# Nanobody variants against a cyanobacterial DUF2442 protein

The target is a DUF2442 domain-containing protein from Cyanophyceae.

Target sequence: MQYPKLVSVQVLEDYVLLVEFTNQDYRKYDMERLFDVAMFAPLRNVALFRSFRIEPRGHGLVWSEEIDVSEYELWTRGEVPRVEELARTQVGSL

Starting nanobody, numbered sequentially along the chain: QVQLVESGGGLVQVGGSLRLSCVVSGSLFSQAKVGWYRQAPGKRREMVADIDENGNTDYAGSVKGRFTISRDNAKKTSYLQMNNVKPEDTGVYYCRLDSITSYWGQGTQVTVSS

Here is the predicted structure of the unmutated complex.
Amino acid sequence: MQYPKLVSVQVLEDYVLLVEFTNQDYRKYDMERLFDVAMFAPLRNVALFRSFRIEPRGHGLVWSEEIDVSEYELWTRGEVPRVEELARTQVGSL
Amino acid sequence: QVQLVESGGGLVQVGGSLRLSCVVSGSLFSQAKVGWYRQAPGKRREMVADIDENGNTDYAGSVKGRFTISRDNAKKTSYLQMNNVKPEDTGVYYCRLDSITSYWGQGTQVTVSS
């Protein structure tokens, strides 16, 4: 099995993604760090940012033909979320 | 601008060997994962092998022990050494580069004949 693939993605807060992978691990990734890169600048628009979808078989996250982030970036440059962050999101807003 | 050019495809006899090359233009190669994928007619494109920027490799079960992926960062090139090829290895082989975003090559045809 190569690098784990994307299973689910949700917005944790602002432009921070919580990414679930096939190995049952999670990464959080702050997309705002990329907004100074021209190809990602349009994602400052919240409606566009929230419209992402997962590529078939979990190879990446796509907003448009011009805007995508690879599973490799999300896995290798993402941070392991704290237990509190996982509990807050996975339990829901009880 | 990133371009990936595969080469080395062609006709190979069952049990034979073939070496594919993927040359990457631009500066992203050394910071990216490089992968080889293949697609037979009527089938989905499938992962064959990949090698990350640190040299760690992974293989599909169907090719493990027969294929070897490598990279040469100085030449910005990835190699797929295909040994003991089988008819089911026939297909178009694509190079993929994963950095922040993903890039694909145009593919090279490999045909395994008996």

All structures and binding outcomes here are computed predictions, not measurements.

## D52G and I100H

With D52G and I100H, predicted binding weakens relative to the starting nanobody, the first baseline. In that design, D52 in CDR2 hydrogen-bonds to target Y3 and lies against target Y3 and Y72. I100 in CDR3 nestles among target L34, F40 and E73, while its backbone bonds to target S70. The variant cannot be placed reliably on the target, and either change could be responsible. Neither is kept.

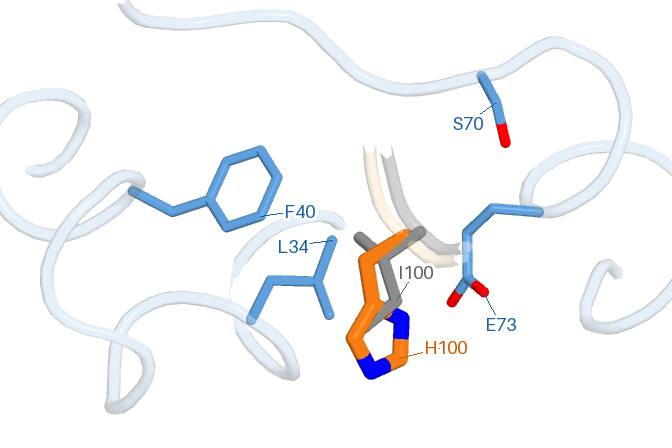
I100H near target L34, F40, S70 and E73, with the old side chain gray, the new one orange and target residues blue. Dashes in these pictures mark polar contacts in a single prediction; only those that persist from model to model count as bonds in the text.

## I100H

Per the model, I100H alone appears to compromise binding severely, and again no dependable complex emerges. Target L34 and F40 offer a greasy surface that suits isoleucine. A flat, polar histidine probably fits it poorly and may also disturb the backbone pairing with target S70. The baseline keeps I100.

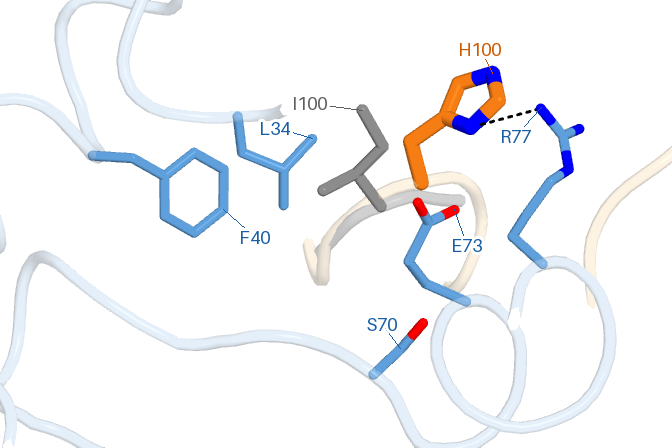
I100H with target L34, F40, S70, E73 and R77.

## N56D and D98A

The N56D/D98A variant's predicted engagement with the target intensifies. D98 in CDR3 rests on target Y72 but sits close to target E71, another acid. Alanine removes that charge and only grazes target S70 and Y72. In CDR2, D56 reaches target M1, whereas N56 has no consistent partner.

The gain comes despite the loss of binder E53's salt bridge to target R77, and of binder M47 and D58 contacts with target Q2 and M1, respectively. Relief of repulsion is a plausible cause, though the changes are not separated. Both enter the baseline.

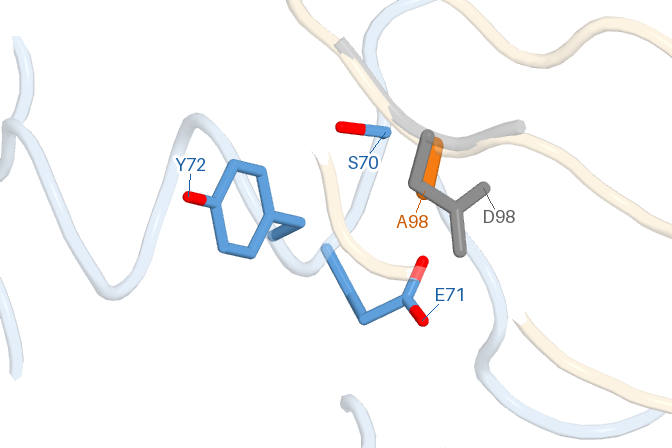
D98A with target S70, E71 and Y72.

## D50R, T57I, D58Q and T101I

Note on D50R, T57I, D58Q and T101I: predicted binding goes down sharply. In the baseline, D50 and T57 in CDR2 make no lasting target contact, while D58 leans on target Q2. T101 in CDR3 touches target M39 and hydrogen-bonds to target D68, which an isoleucine side chain cannot do. CDR2 also becomes much less acidic. With no trustworthy structure, the cause stays open, and the set is dropped.

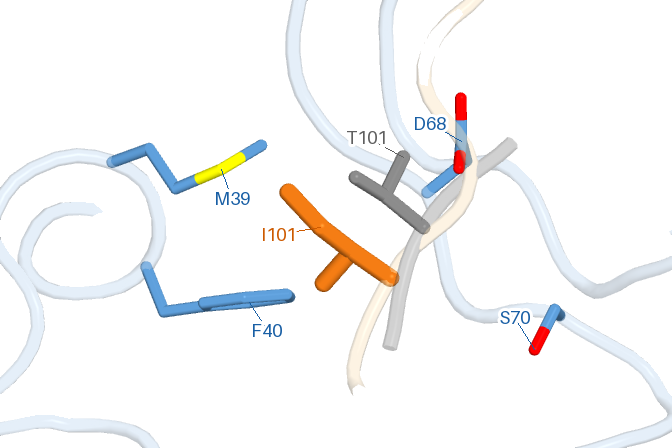
T101I with target M39, F40, D68 and S70.

## K33L

With K33L, predicted binding improves. K33 in CDR1 lies against target Y3 and Y72 and forms a salt bridge with target E71. Leucine gives up the bridge but keeps both tyrosine contacts, suggesting that a nonpolar fit against the rings matters more here than the charge pair. Elsewhere, binder E53 loses its hydrogen bond to target Y72, and binder R96 comes near the similarly charged target K5. L33 joins the baseline.

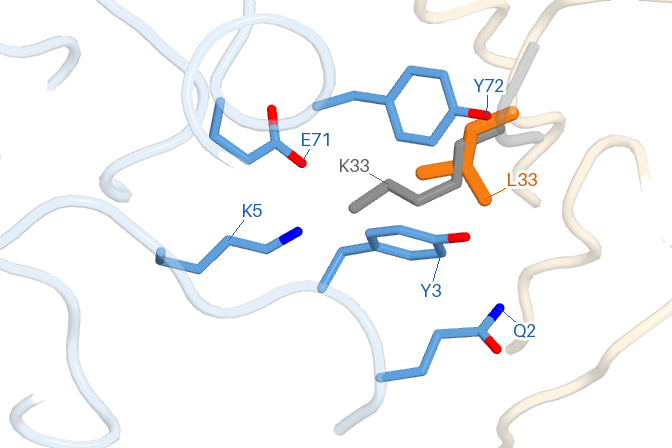
K33L with target Q2, Y3, K5, E71 and Y72.

## T101S

Per the calculation, T101S appears to boost binding. Threonine at this CDR3 position touches target M39 and D68. Serine, smaller by a methyl group, leaves M39, stays against D68 and hydrogen-bonds to its backbone. The smaller side chain may let the hydroxyl settle closer to this target strand. S101 is carried forward.

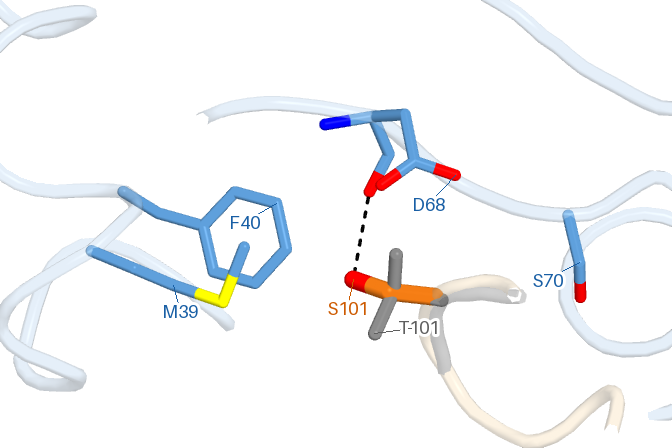
T101S with target M39, F40, D68 and S70.

## D50N and S102N

The D50N/S102N variant's engagement with the target likely fades. In the current baseline, D50 hydrogen-bonds to target Q2, a link that N50 lacks. In CDR3, N102 keeps serine's backbone bond to target D68, adds a side-chain bond to it and touches target S70.

Binder T57 gains a backbone pairing with target M1, but hydrogen bonds from binder Y37 to target H59 and from binder D56 to target Q2 disappear. The local gains apparently do not offset the losses, and neither change is kept.

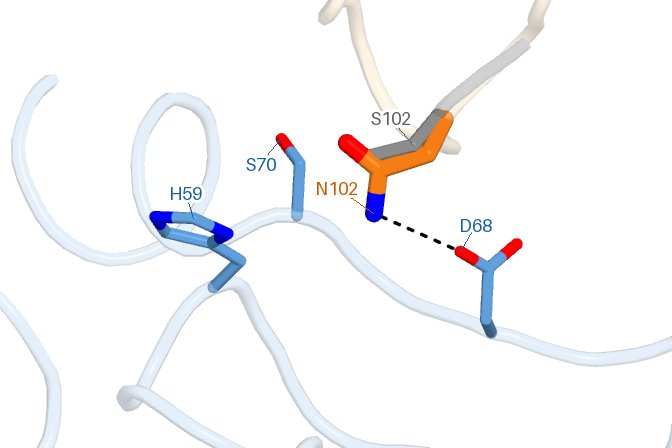
S102N with target H59, D68 and S70.

## Q31T, E53D, S99T and S102T

Note on Q31T, E53D, S99T and S102T: predicted binding goes up. Q31 in CDR1 only brushes target Y72, whereas T31 bonds to it through the binder backbone. Position 53 in CDR2 stays at the fringe of the same tyrosine. T99 and T102 preserve the backbone bonds to target S70 and D68, and binder framework residue R44 now rests against target R57.

Threonine favors extended backbones, so it might steady CDR3 along the target strand, but no single change can be credited. All four enter the baseline.

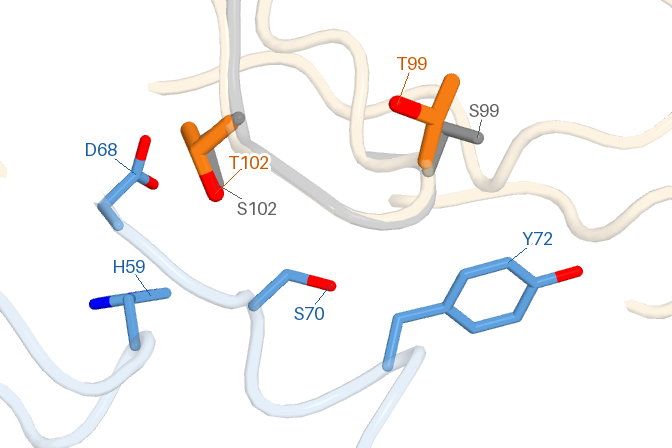
S99T and S102T with target H59, D68, S70 and Y72.

## D53Q

With D53Q, predicted binding holds roughly steady. Both side chains merely skim target Y72, and binder D58 loses its close contact with target M1. This peripheral CDR2 position seems not to need a negative charge. The baseline retains D53.

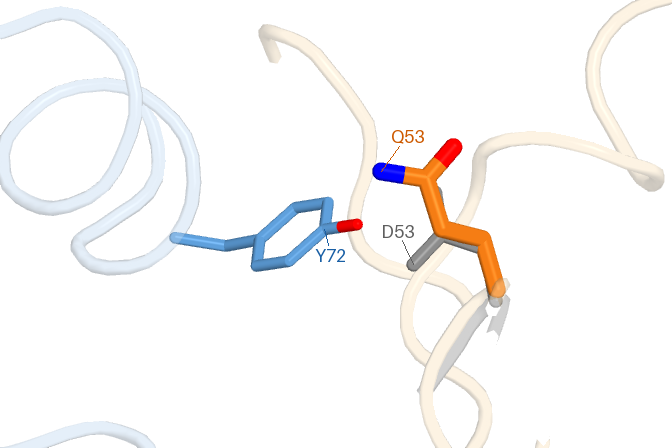
D53Q with target Y72.

## L33F

Per the prediction, L33F appears to compromise binding. Phenylalanine meets target Y3 and Y72 as leucine does, but CDR2 loses hydrogen bonds from D50 and D56 to target Q2 and from D52 to target Y3. The bulkier ring may push the target's N-terminal segment away from that loop. L33 stays.

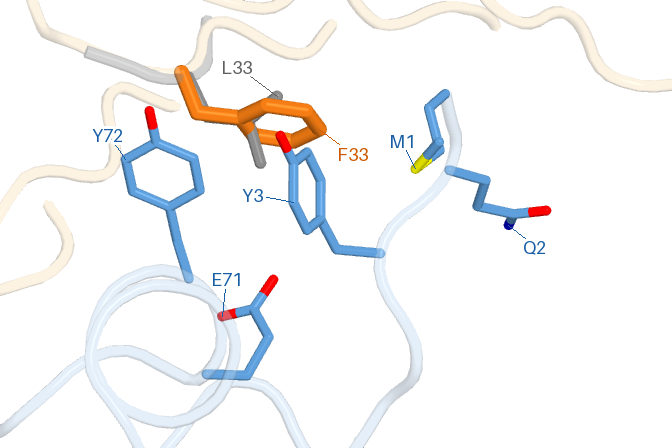
L33F with target M1, Q2, Y3, E71 and Y72.

## D50G, I51L, D52N and S101Y

The D50G/I51L/D52N/S101Y variant's predicted engagement with the target fades markedly. G50 gives up the hydrogen bond to target Q2, and the faint contact at position 51 moves from target Q2 to Y3. N52 keeps the bond to target Y3 and adds another through its backbone. Y101 spreads over target M39, F40 and D68 but lacks serine's bond to the D68 backbone.

Binder D53 gains a bond to target Y72, while binder D56 and D58 lose theirs to the target's N-terminal residues. The disrupted polar network may outweigh the added hydrophobic contact. The set is discarded.

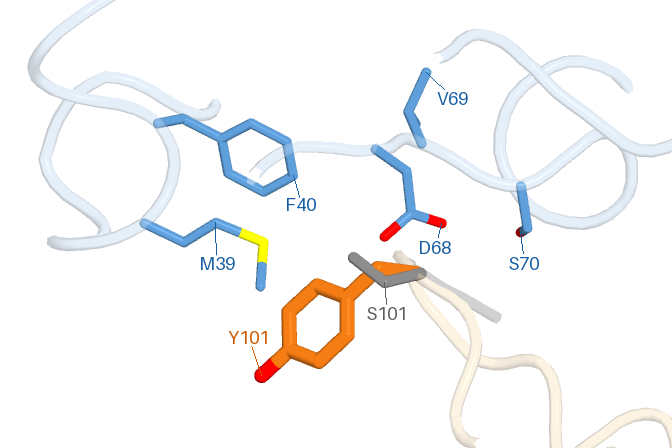
S101Y with target M39, F40, D68, V69 and S70.

## L33K, D53E, A98N and T99G

Note on L33K, D53E, A98N and T99G: predicted binding goes down steeply, and the variant's placement is uncertain. K33 reverses the earlier favorable change between target Y3 and Y72, while E53 restores the original peripheral residue. N98 puts a polar group where alanine now rests on target Y72, and glycine may loosen the backbone that bonds to target S70. Their separate effects are unknown, and the baseline stands.

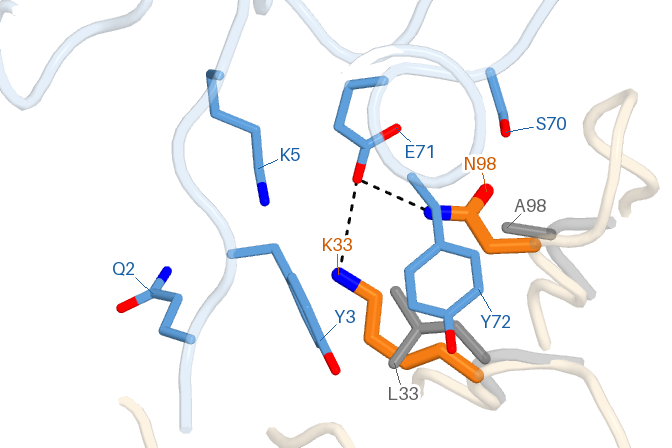
L33K and A98N with target Q2, Y3, K5, S70, E71 and Y72.

## L33V

With L33V, predicted binding weakens greatly. Valine still touches target Y3 and Y72, but binder D50 loses its bond to target Q2 and binder R44 moves away from target R57. These shifts do not readily explain so large a drop. Valine is shorter and branches nearer the backbone, so it may fill the space by the tyrosines less well. L33 is retained.

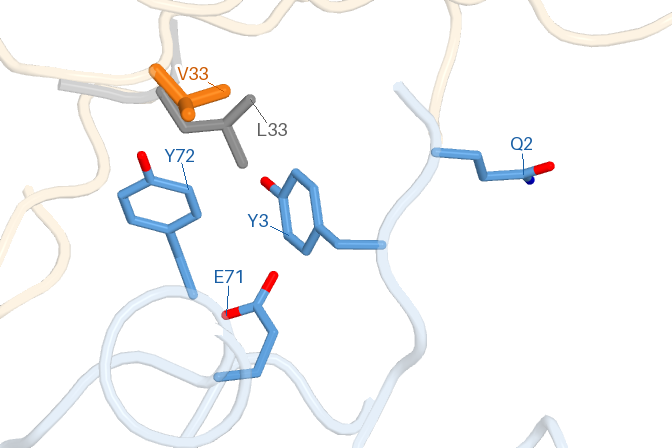
L33V with target Q2, Y3, E71 and Y72.

## S101H

Per the model, S101H appears to compromise binding. Histidine reaches target M39 and hydrogen-bonds to target D68, but serine's bond to the D68 backbone is gone. Threonine and tyrosine also reach M39 without that bond, so a small residue bonded to the target backbone seems more useful than extra contact with the methionine. S101 remains.

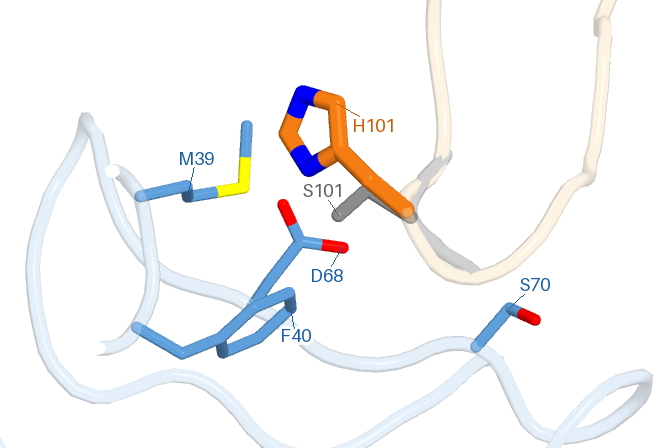
S101H with target M39, F40, D68 and S70.

## L33Y

The L33Y variant's engagement with the target likely fades. The new ring still meets target Y3 and Y72, but binder Y37 loses its hydrogen bond to target H59 and binder S101 sits less snugly against target D68. As with phenylalanine, extra bulk may shift the binder. Every residue tried here touches both tyrosines, so leucine's advantage probably lies in its shape, and it stays.

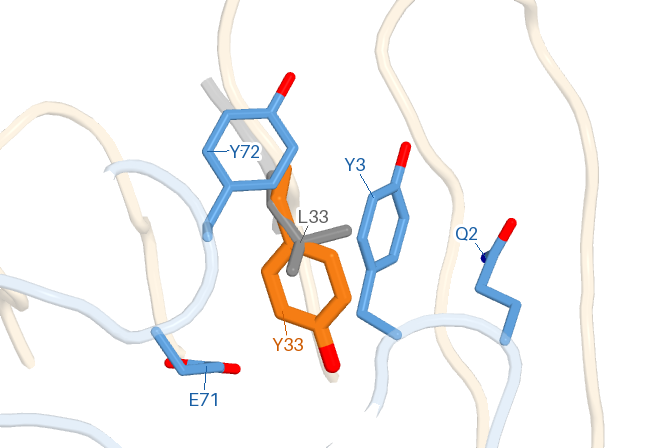
L33Y with target Q2, Y3, E71 and Y72.

## D50S, D52S, D58Q and T102L

Note on D50S, D52S, D58Q and T102L: predicted binding goes down heavily, with no credible bound arrangement. In the baseline, D50 bonds to target Q2, D52 to target Y3, and D58 to the backbone of target M1 and Q2. Replacing these acids together probably dismantles the hold on the target's N-terminus. Leucine at 102, where the backbone bonds to target D68, could also contribute. None is adopted.

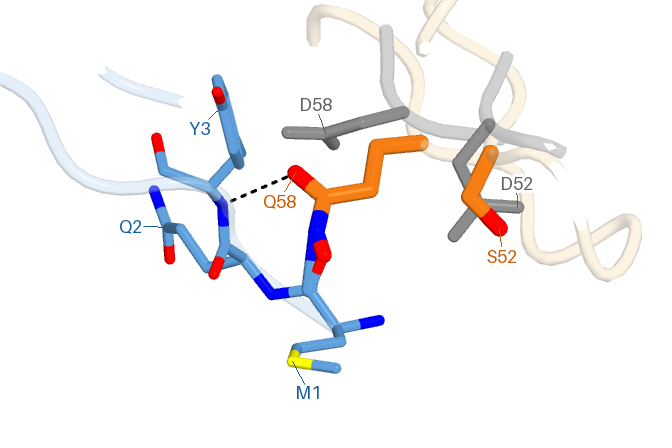
D58Q and D52S with target M1, Q2 and Y3.

## D52N, R96I, A98G and T102V

With D52N, R96I, A98G and T102V, predicted binding weakens drastically, and the complex cannot be modelled with confidence. R96 in CDR3 hydrogen-bonds to the backbone of target H59 and forms a salt bridge with target E71. Isoleucine can do neither, making it a plausible but unproven cause. N52 also neutralizes the partner of target Y3, G98 removes the methyl against target Y72, and V102 removes a hydroxyl near target D68. The baseline is unchanged.

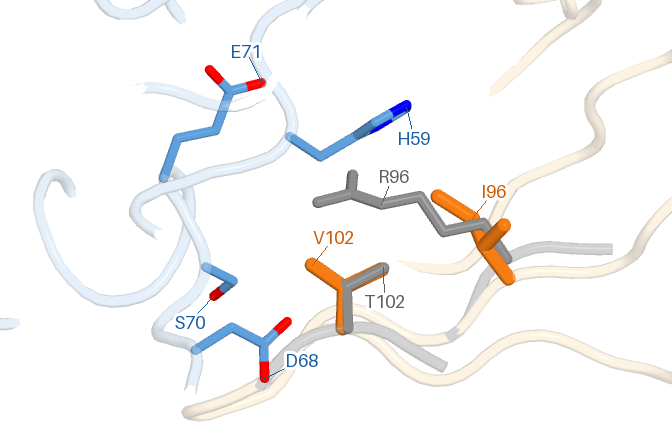
T102V and R96I with target H59, D68, S70 and E71.

## D53M, T57S, A98Y and T102N

Per the calculation, D53M, T57S, A98Y and T102N together appear to compromise binding severely. M53 and S57 lose their predecessors' faint contacts with target Y72 and Q2. Y98 reaches target Y3 as well as Y72, and N102 keeps the bond to target D68 while adding contacts with target H59 and S70.

Meanwhile, binder T31 and L33 lose their contacts with target Y72, and binder Y37 its bond to target H59. The large Y98 ring may displace CDR1, although it is not tested alone. The set is dropped.

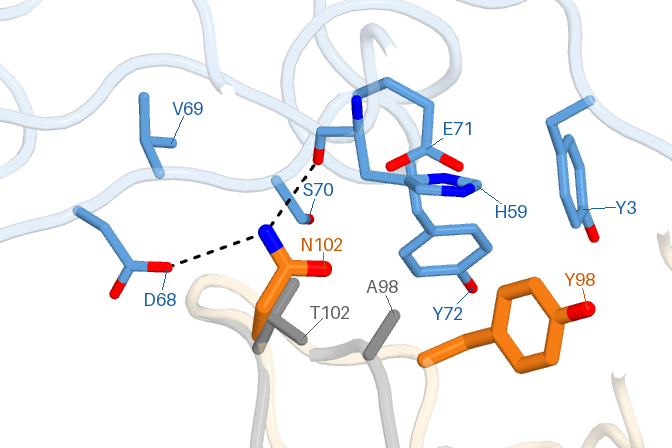
T102N and A98Y with target Y3, H59, D68, V69, S70, E71 and Y72.

## Final design

The best design overall carries Q31T, K33L, E53D, N56D, D98A, S99T, T101S and S102T. It is predicted to bind far better than the starting nanobody, with a confidently modelled interface.

Final sequence: QVQLVESGGGLVQVGGSLRLSCVVSGSLFSTALVGWYRQAPGKRREMVADIDDNGDTDYAGSVKGRFTISRDNAKKTSYLQMNNVKPEDTGVYYCRLATISTYWGQGTQVTVSS

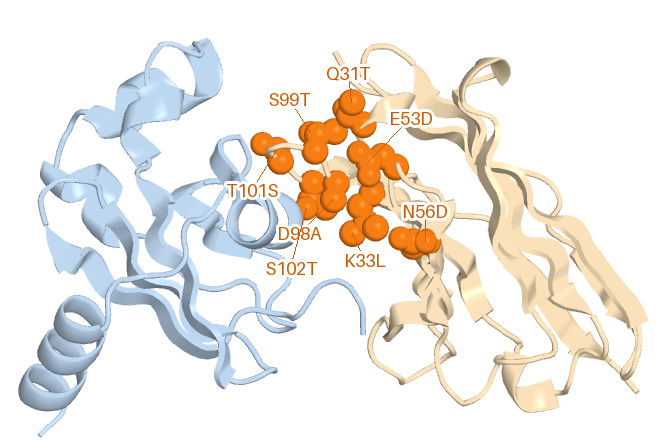
The whole final complex, with the target pale blue, the binder pale orange and side chains that differ from the start as orange spheres.

## What the target wants from a binder

The predictions favor a CDR3 whose backbone, at positions 99, 100 and 102, bonds to target S70 and D68. Binder I100 supplies a nonpolar side chain for target L34 and F40, and position 101 does best with a small serine that bonds to the D68 backbone. Threonines at 99 and 102 fit, though their individual value is unknown.

Against target Y3 and Y72, the predictions favor leucine at binder position 33. The best design also has a small, uncharged A98 near target E71 and a backbone bond from T31 to target Y72. Binder R96 links target H59 and E71, with framework Y37 also bonding to H59.

Target M1, Q2 and Y3 are held by binder D50, D52, D56 and D58. Variants replacing D50, D52 or D58 all fare worse in the predictions, but always alongside other changes. Position 53 seems more tolerant.

The predictions argue against histidine at 100, bulk at 101, and lysine, valine or an aromatic ring at 33. They also disfavor adding local contacts at the expense of the hydrogen bonds to the target's N-terminus and H59.